How does a small protein grip a surface where greasy side chains lie among charged ones? It must bury nonpolar groups without stranding charges away from water. Our target is the C-terminal of Roc (COR) domain-containing protein from Amphimedon queenslandica. Every structure and binding effect here is computed, not measured.

Target: MRDKSDSAHGIVSIESCYDIGTTLGMSKKDVKTSLIHFDSLTLCLYYQKVLPNVIFTNPQYLLDILSGLVRTSFVSDLELILPKGVSLSPNTQQMLQRDGVFEESIFDDLGLPFVKSLFTPRDFLLLLQYLFVVSPIKGSDSTIQRFFMPIVLPPERMSEEEKKVFTGKCDPLVITFNSKLVLQGLFL

Starting minibinder, 93 residues: GKRTVEINYKRTAPDKDLAITVAEYYIKLIVRLQGDVVEHIRVTVPFTDSNGDDNTLIADADIDDDGKITSLVVTVTNNDDGTTETTVLPIDN

Co-folded model of the target and the binder:
């Protein structure tokens, strides 16, 4: 039962990595150095600065979660892309698709495959902020934190200078919705 | 070789808080990507206020030679009555 939950999802704790390292005669520093090296080769994902305790042994796991959020922002008929029996309220859908705005509670409704013992929606939001994919909305009188995700907005809504920033020669990775932008973080 | 960057956000934000958030996001993004070659950034964001009036938010950021923001000023104009309000925003380089 336990083998199906964690290893089948492609995500493990740093403690599990230390336990394996001990059987191989590796110190915790040796294990971290190896994880950093494997991350540089995209063999795993290790965001040690923002998520020091989580290793994505299969990067597809993180991509599937991100893809689920992003696709929800583009597709008008959510029954085609959401799991059966999962829906968003019209107001939630409108805020996301029109303005790129959502609350953490959206993840209660999306049915995304979080391994919540290791990687929660809150952890995901910390990662997305670190990767400059979302921004927290400040100055609200509400106690509910909202987030702005500009990449869900269609490109035709960008000014020419916004397009230059996203497609300019200084950092083409900012525009990519795929693994490089999300997985490598930012070389900015 | 410093330059000025102007961004015009093409959608109307549903409130002032999002308009500020949009402006701060693009300013920080430009600084992160090109801060060493930019001396000034202006972001224009239309928004609808709580009375339903159309407003224009203009955020102006000055960037020093080290690529750090030294000034961040927001000017909001109510397009229906012409009133204008200017606010200095905190900077977290």

We compare each variant with the template, our best design so far. Substitutions are always in the binder.

## Variant 1: positions 11 and 33

Following arginine 11 to valine and leucine 33 to methionine, predicted binding falls sharply, with no reliable pose. In the template, loop residue Arg11 hydrogen-bonds to the target's Arg98 backbone and lies against its Leu153. Valine lacks both the reach and the polar tip, a plausible cause, since Leu33 only grazes the target.

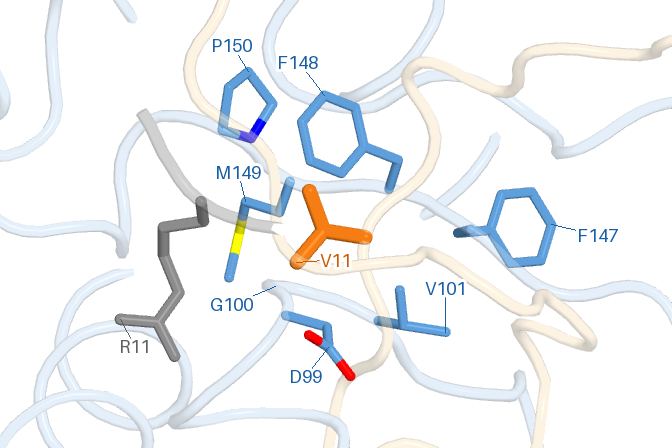
Arginine 11 to valine, overlaid on the template's pose, with the old side chain gray, the new orange, and target residues including Asp99, Val101 and Phe148 blue. In every panel, a dashed line is a polar contact in that particular model; some don't hold up in repeat predictions, and the text doesn't count them.

## Variant 2: positions 6 and 29

Modeling suggests that, upon glutamate 6 to glutamine and leucine 29 to glycine, the binder gains affinity. The pose shifts, Gln6 on the first strand brushes the target's Glu162, and helix position 29 nearly lets go of its Phe132. Removing a negative charge near Glu162 may help, but we cannot separate the two effects. This becomes the template.

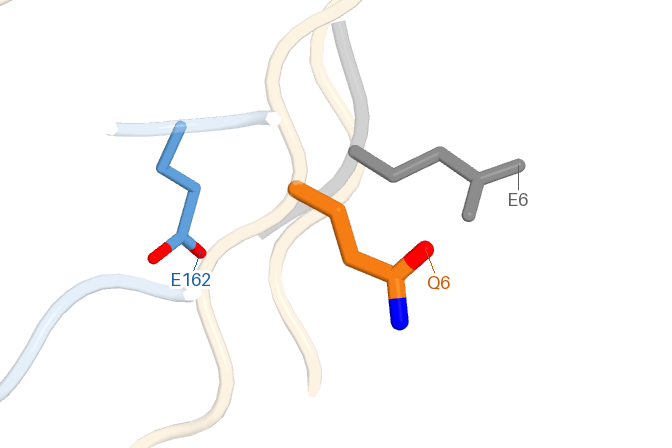
Glutamate 6 to glutamine, with target Glu162.

## Variant 3: positions 18 and 26

For leucine 18 to phenylalanine with tyrosine 26 to histidine, the predicted outcome is a large loss, without a dependable pose. Leu18, on the first helix, normally nestles among the target's Val101, Ile137 and Phe148, while Tyr26 hardly makes contact. Perhaps a rigid ring cannot fit where branched leucine does.

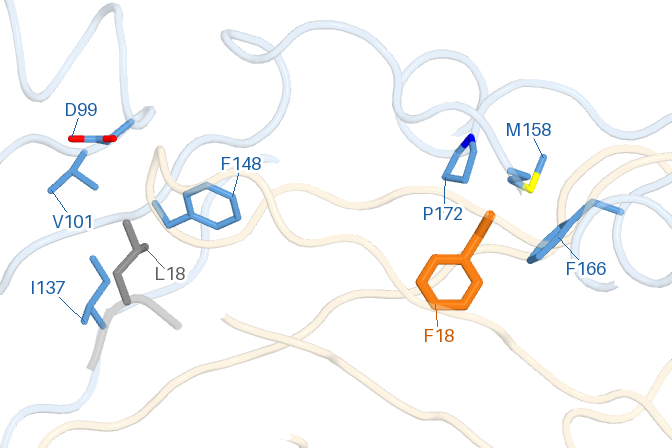
Leucine 18 to phenylalanine on the template's pose, with target Val101, Ile137 and Phe148.

## Variant 4: positions 34 and 69

The computed effect of glutamine 34 to glycine and isoleucine 69 to leucine is favorable. Neither position holds a steady contact before or after. The binder repositions, however, and its Lys10 gains a salt bridge to the target's Glu162, so the benefit may be indirect. We carry both forward.

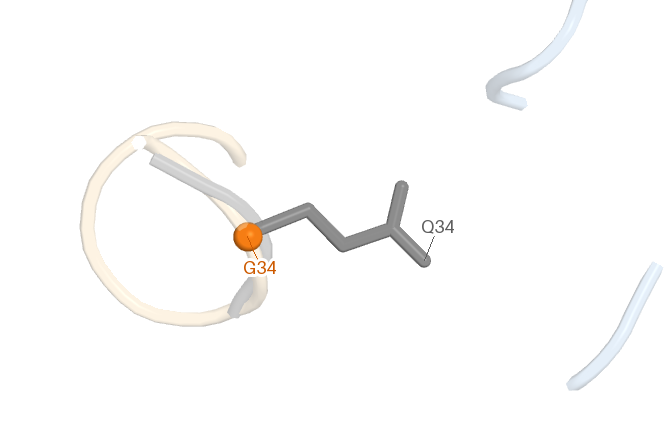
Glutamine 34 to glycine, with the earlier binder overlaid on the variant's pose and no target residue near enough to draw.

## Variant 5: positions 6 and 26

After glutamine 6 to leucine and tyrosine 26 to arginine, the binder is predicted to hold on far more loosely than the template. Neither newcomer engages the target. In the shifted pose, binder Tyr25 leaves target Phe148, and binder Arg11 regains its hydrogen bond to target Arg98 but approaches that residue's positive charge. Lost packing and repulsion could both contribute.

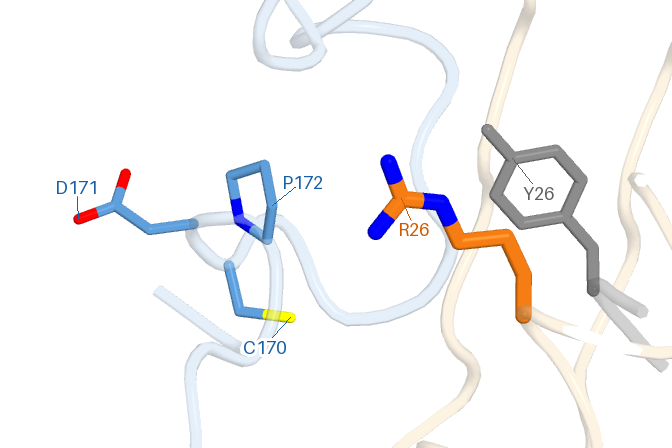
Tyrosine 26 to arginine, with target Cys170, Asp171 and Pro172.

## Variant 6: positions 26 and 33

Following tyrosine 26 to isoleucine and leucine 33 to histidine, predicted binding is essentially unaltered. Ile26 finds a nonpolar partner in the target's Phe177, where tyrosine had none, and position 33 stays free. An added contact need not bring a net gain, and we keep the template.

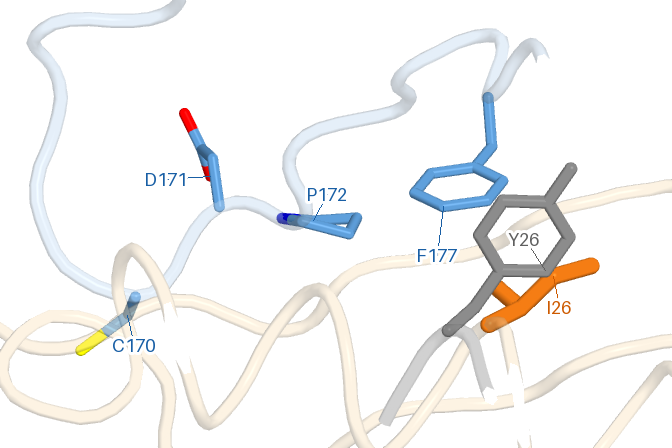
Tyrosine 26 to isoleucine, with target Pro172 and Phe177.

## Variant 7: positions 7, 26 and 29

Modeling suggests that, upon isoleucine 7 to glutamate, tyrosine 26 to phenylalanine and glycine 29 to glutamate, the binder loses affinity. Position 7 gives up a light touch on the target's Phe166, while Phe26 and Glu29 both meet its Phe177. That ring suits another ring, but may be poor company for a carboxylate.

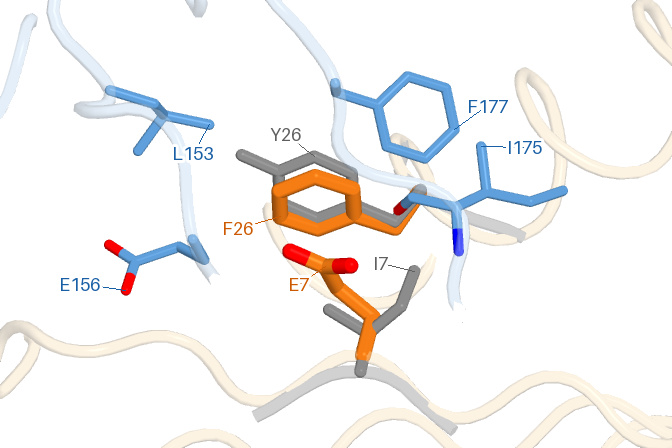
Isoleucine 7 to glutamate and tyrosine 26 to phenylalanine, with the template overlaid on the variant's pose, and target Leu153, Glu156, Ile175 and Phe177.

## Variant 8: positions 18 and 29

For leucine 18 to histidine with glycine 29 to lysine, the modeled outcome is a heavy loss. His18 keeps leucine's partners and adds the target's Asp99, while Lys29 lies against its Phe132 and Phe177. Contact grows, but both substitutions bring polar groups to greasy surfaces, probably at a cost in shed water.

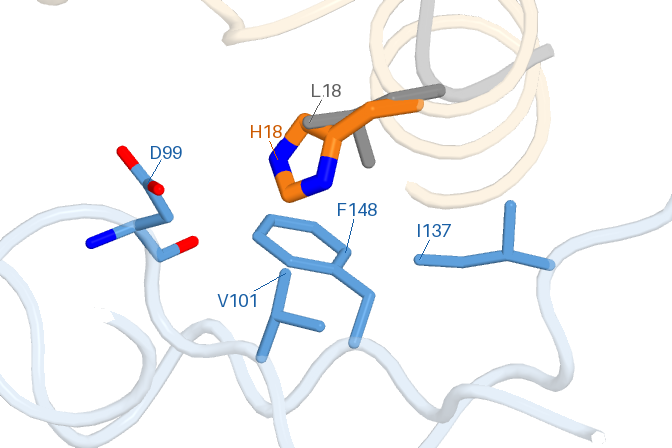
Leucine 18 to histidine, with target Asp99, Val101, Ile137 and Phe148.

## Variant 9: positions 7, 11 and 15

The predicted effect of isoleucine 7 to valine, arginine 11 to isoleucine and aspartate 15 to tryptophan is severely detrimental, leaving the pose uncertain. Ile7 is marginal, but the template's Arg11 bonds to the target's Pro154 backbone and Glu156, and its Asp15 pairs with target Arg146. Neither replacement can form a salt bridge.

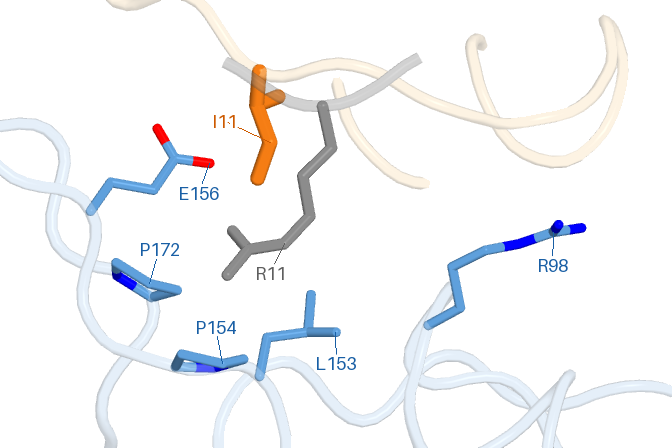
Arginine 11 to isoleucine on the template's pose, with target Leu153, Pro154 and Glu156.

## Variant 10: positions 10, 17 and 25

After lysine 10 to asparagine, aspartate 17 to methionine and tyrosine 25 to isoleucine, the modeled grip is much looser, with no trustworthy pose. Three interactions are at stake: Lys10 with target Glu162, Asp17 with target Lys138, and Tyr25 across target Phe132, Phe148 and Pro150. Isoleucine probably cannot cover what the ring does, though any of the three could be responsible.

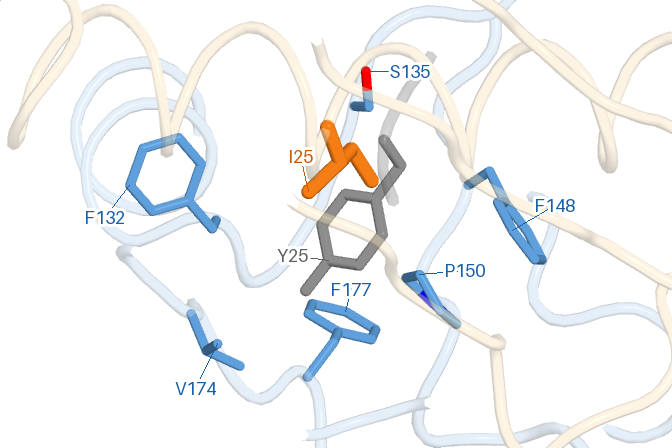
Tyrosine 25 to isoleucine, with target Phe132, Phe148 and Pro150.

## Variant 11: positions 11, 21 and 93

Following arginine 11 to histidine, threonine 21 to valine and asparagine 93 to histidine, predicted binding is greatly reduced, and no clear pose emerges. Valine resembles Thr21 in shape and might suit its target partners, Ile137 and Phe148, while Asn93 has no steady partner. Suspicion falls on His11, shorter than arginine and mostly uncharged.

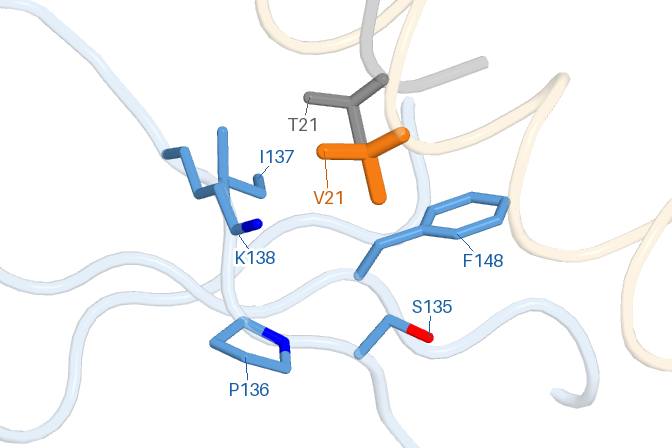
Threonine 21 to valine, with target Pro136, Ile137 and Phe148.

## Variant 12: positions 18 and 93

Modeling suggests that, upon leucine 18 to glutamine and asparagine 93 to methionine, the binder loses much of its affinity, along with any well-defined pose. With the terminal residue off the interface, the likelier cause is an amide in Leu18's nonpolar niche.

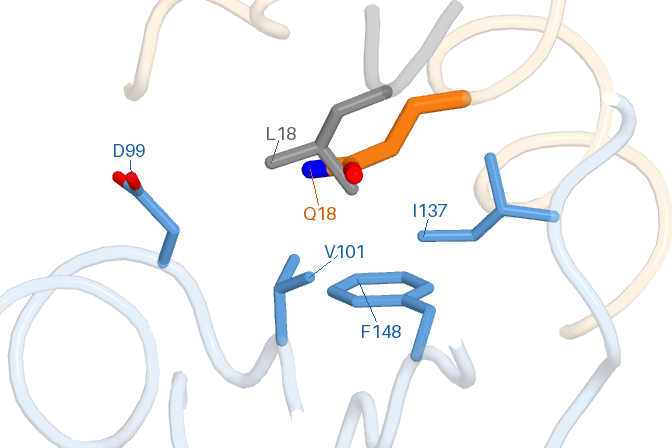
Leucine 18 to glutamine, with target Val101, Ile137 and Phe148.

## Variant 13: positions 6 and 17

For glutamine 6 to histidine with aspartate 17 to glutamate, the predicted outcome is a wash. Position 6 loses its faint contact with the target's Phe166, and the longer acid at 17 moves from target Lys138 to Gly139. This edge seems to tolerate either acid. The template stays.

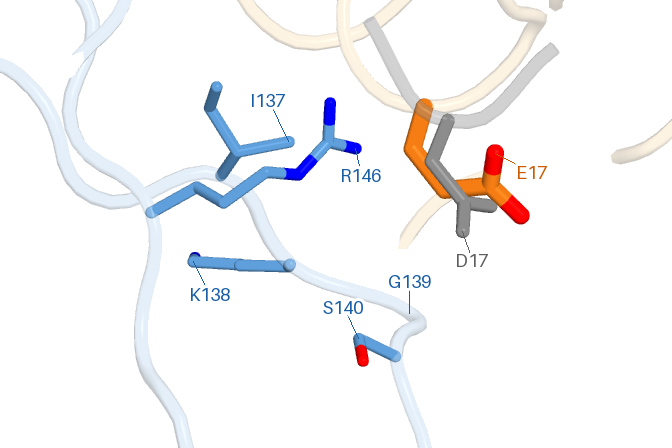
Aspartate 17 to glutamate, with target Lys138, Gly139 and Ser140.

## Variant 14: positions 5 and 15

The computed effect of valine 5 to leucine and aspartate 15 to glutamate is detrimental. Position 5 trades glancing contacts for packing against the target's Ile175, and Glu15 preserves the salt bridge to its Arg146. The pose moves, but these contacts do not explain the loss.

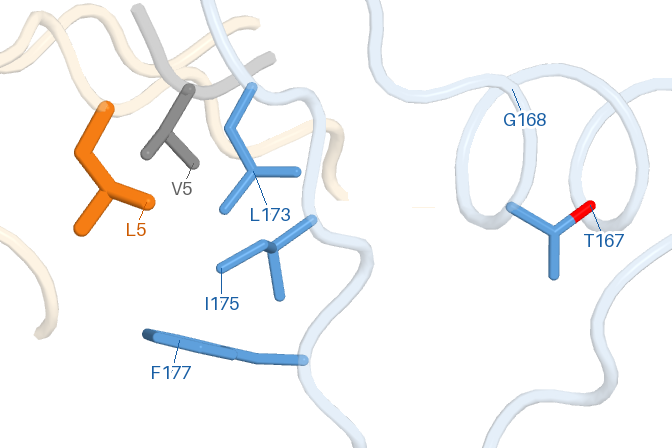
Valine 5 to leucine, with target Thr167, Ile175 and Phe177.

## Variant 15: positions 6 and 9

After glutamine 6 to glutamate and tyrosine 9 to phenylalanine, the binder is expected to hold on much more loosely. Both positions lose their light contacts, and binder Lys10 parts from target Glu156 and Glu162. Restoring a negative charge near those acids may be unfavorable, though the missing hydroxyl could also matter.

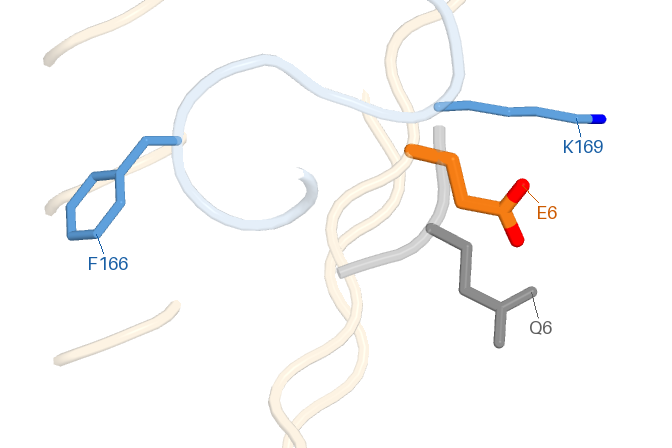
Glutamine 6 to glutamate, with target Phe166 and Lys169.

## Variant 16: positions 30, 33 and 34

Following isoleucine 30 to arginine, leucine 33 to glutamate and glycine 34 to aspartate, predicted binding is enhanced. None of these helix positions has a steady target contact before or after. In the new pose, binder Lys10 loses its salt bridge and binder Arg11 nears the like-charged target Arg157, so the contacts do not explain the gain. Charged side chains may simply suit a solvent-facing stretch. We keep all three.

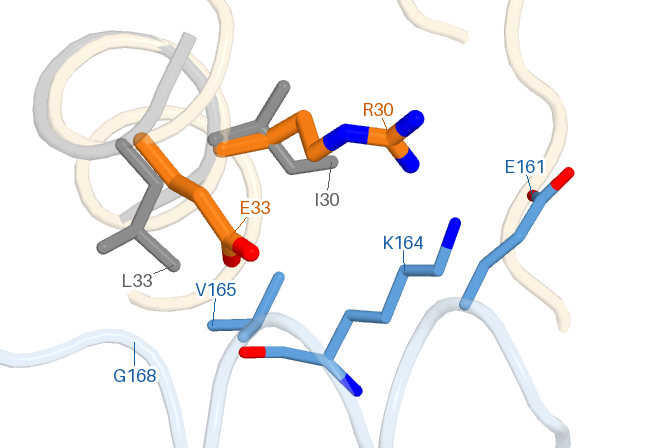
Leucine 33 to glutamate and isoleucine 30 to arginine, with the earlier binder overlaid on the variant's pose, and target Glu161, Lys164 and Val165.

## What the target wants

Variant 16 is our best design, with a confidently modeled interface and far better predicted binding than the start. It differs from the start at Gln6, Gly29, Arg30, Glu33, Asp34 and Leu69.

Final sequence: GKRTVQINYKRTAPDKDLAITVAEYYIKGRVREDGDVVEHIRVTVPFTDSNGDDNTLIADADIDDDGKLTSLVVTVTNNDDGTTETTVLPIDN

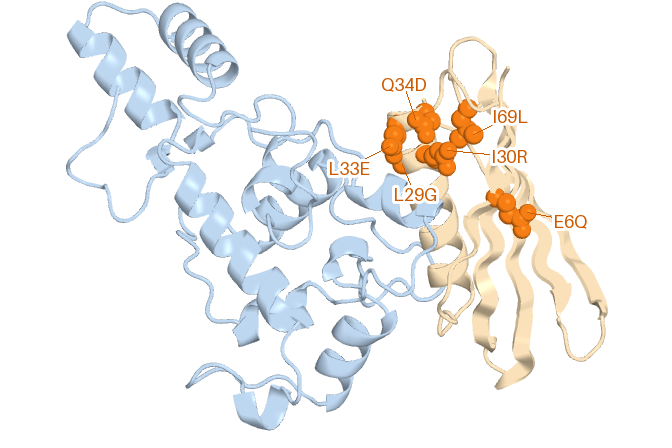
The final complex, with the target pale blue, the binder pale orange, and side chains that differ from the start as orange spheres.

The predictions favor a largely nonpolar helix face built around the target's Phe148. Binder Leu18 also meets Val101 and Ile137, compact Thr21 and Val22 pack alongside, and aromatic Tyr25 spans Phe132, Phe148 and Pro150. At the rim, the binder's Tyr26 rests on target Met158, and its Lys28 and Arg32 on target Phe132.

In the binder's loop, they favor long, positive Arg11, reaching the target's Arg98 backbone and Leu153, and Asp15, paired with its Arg146. Binder Tyr9 adds packing on Leu153 and a backbone hydrogen bond to Glu162. Away from the contacts, they favor a neutral residue at 6 and charged ones at 30, 33 and 34.

They argue against rings or polar groups at 18, shorter side chains at 11, and charges at 29. Because substitutions always come in groups here, each of these preferences remains an inference.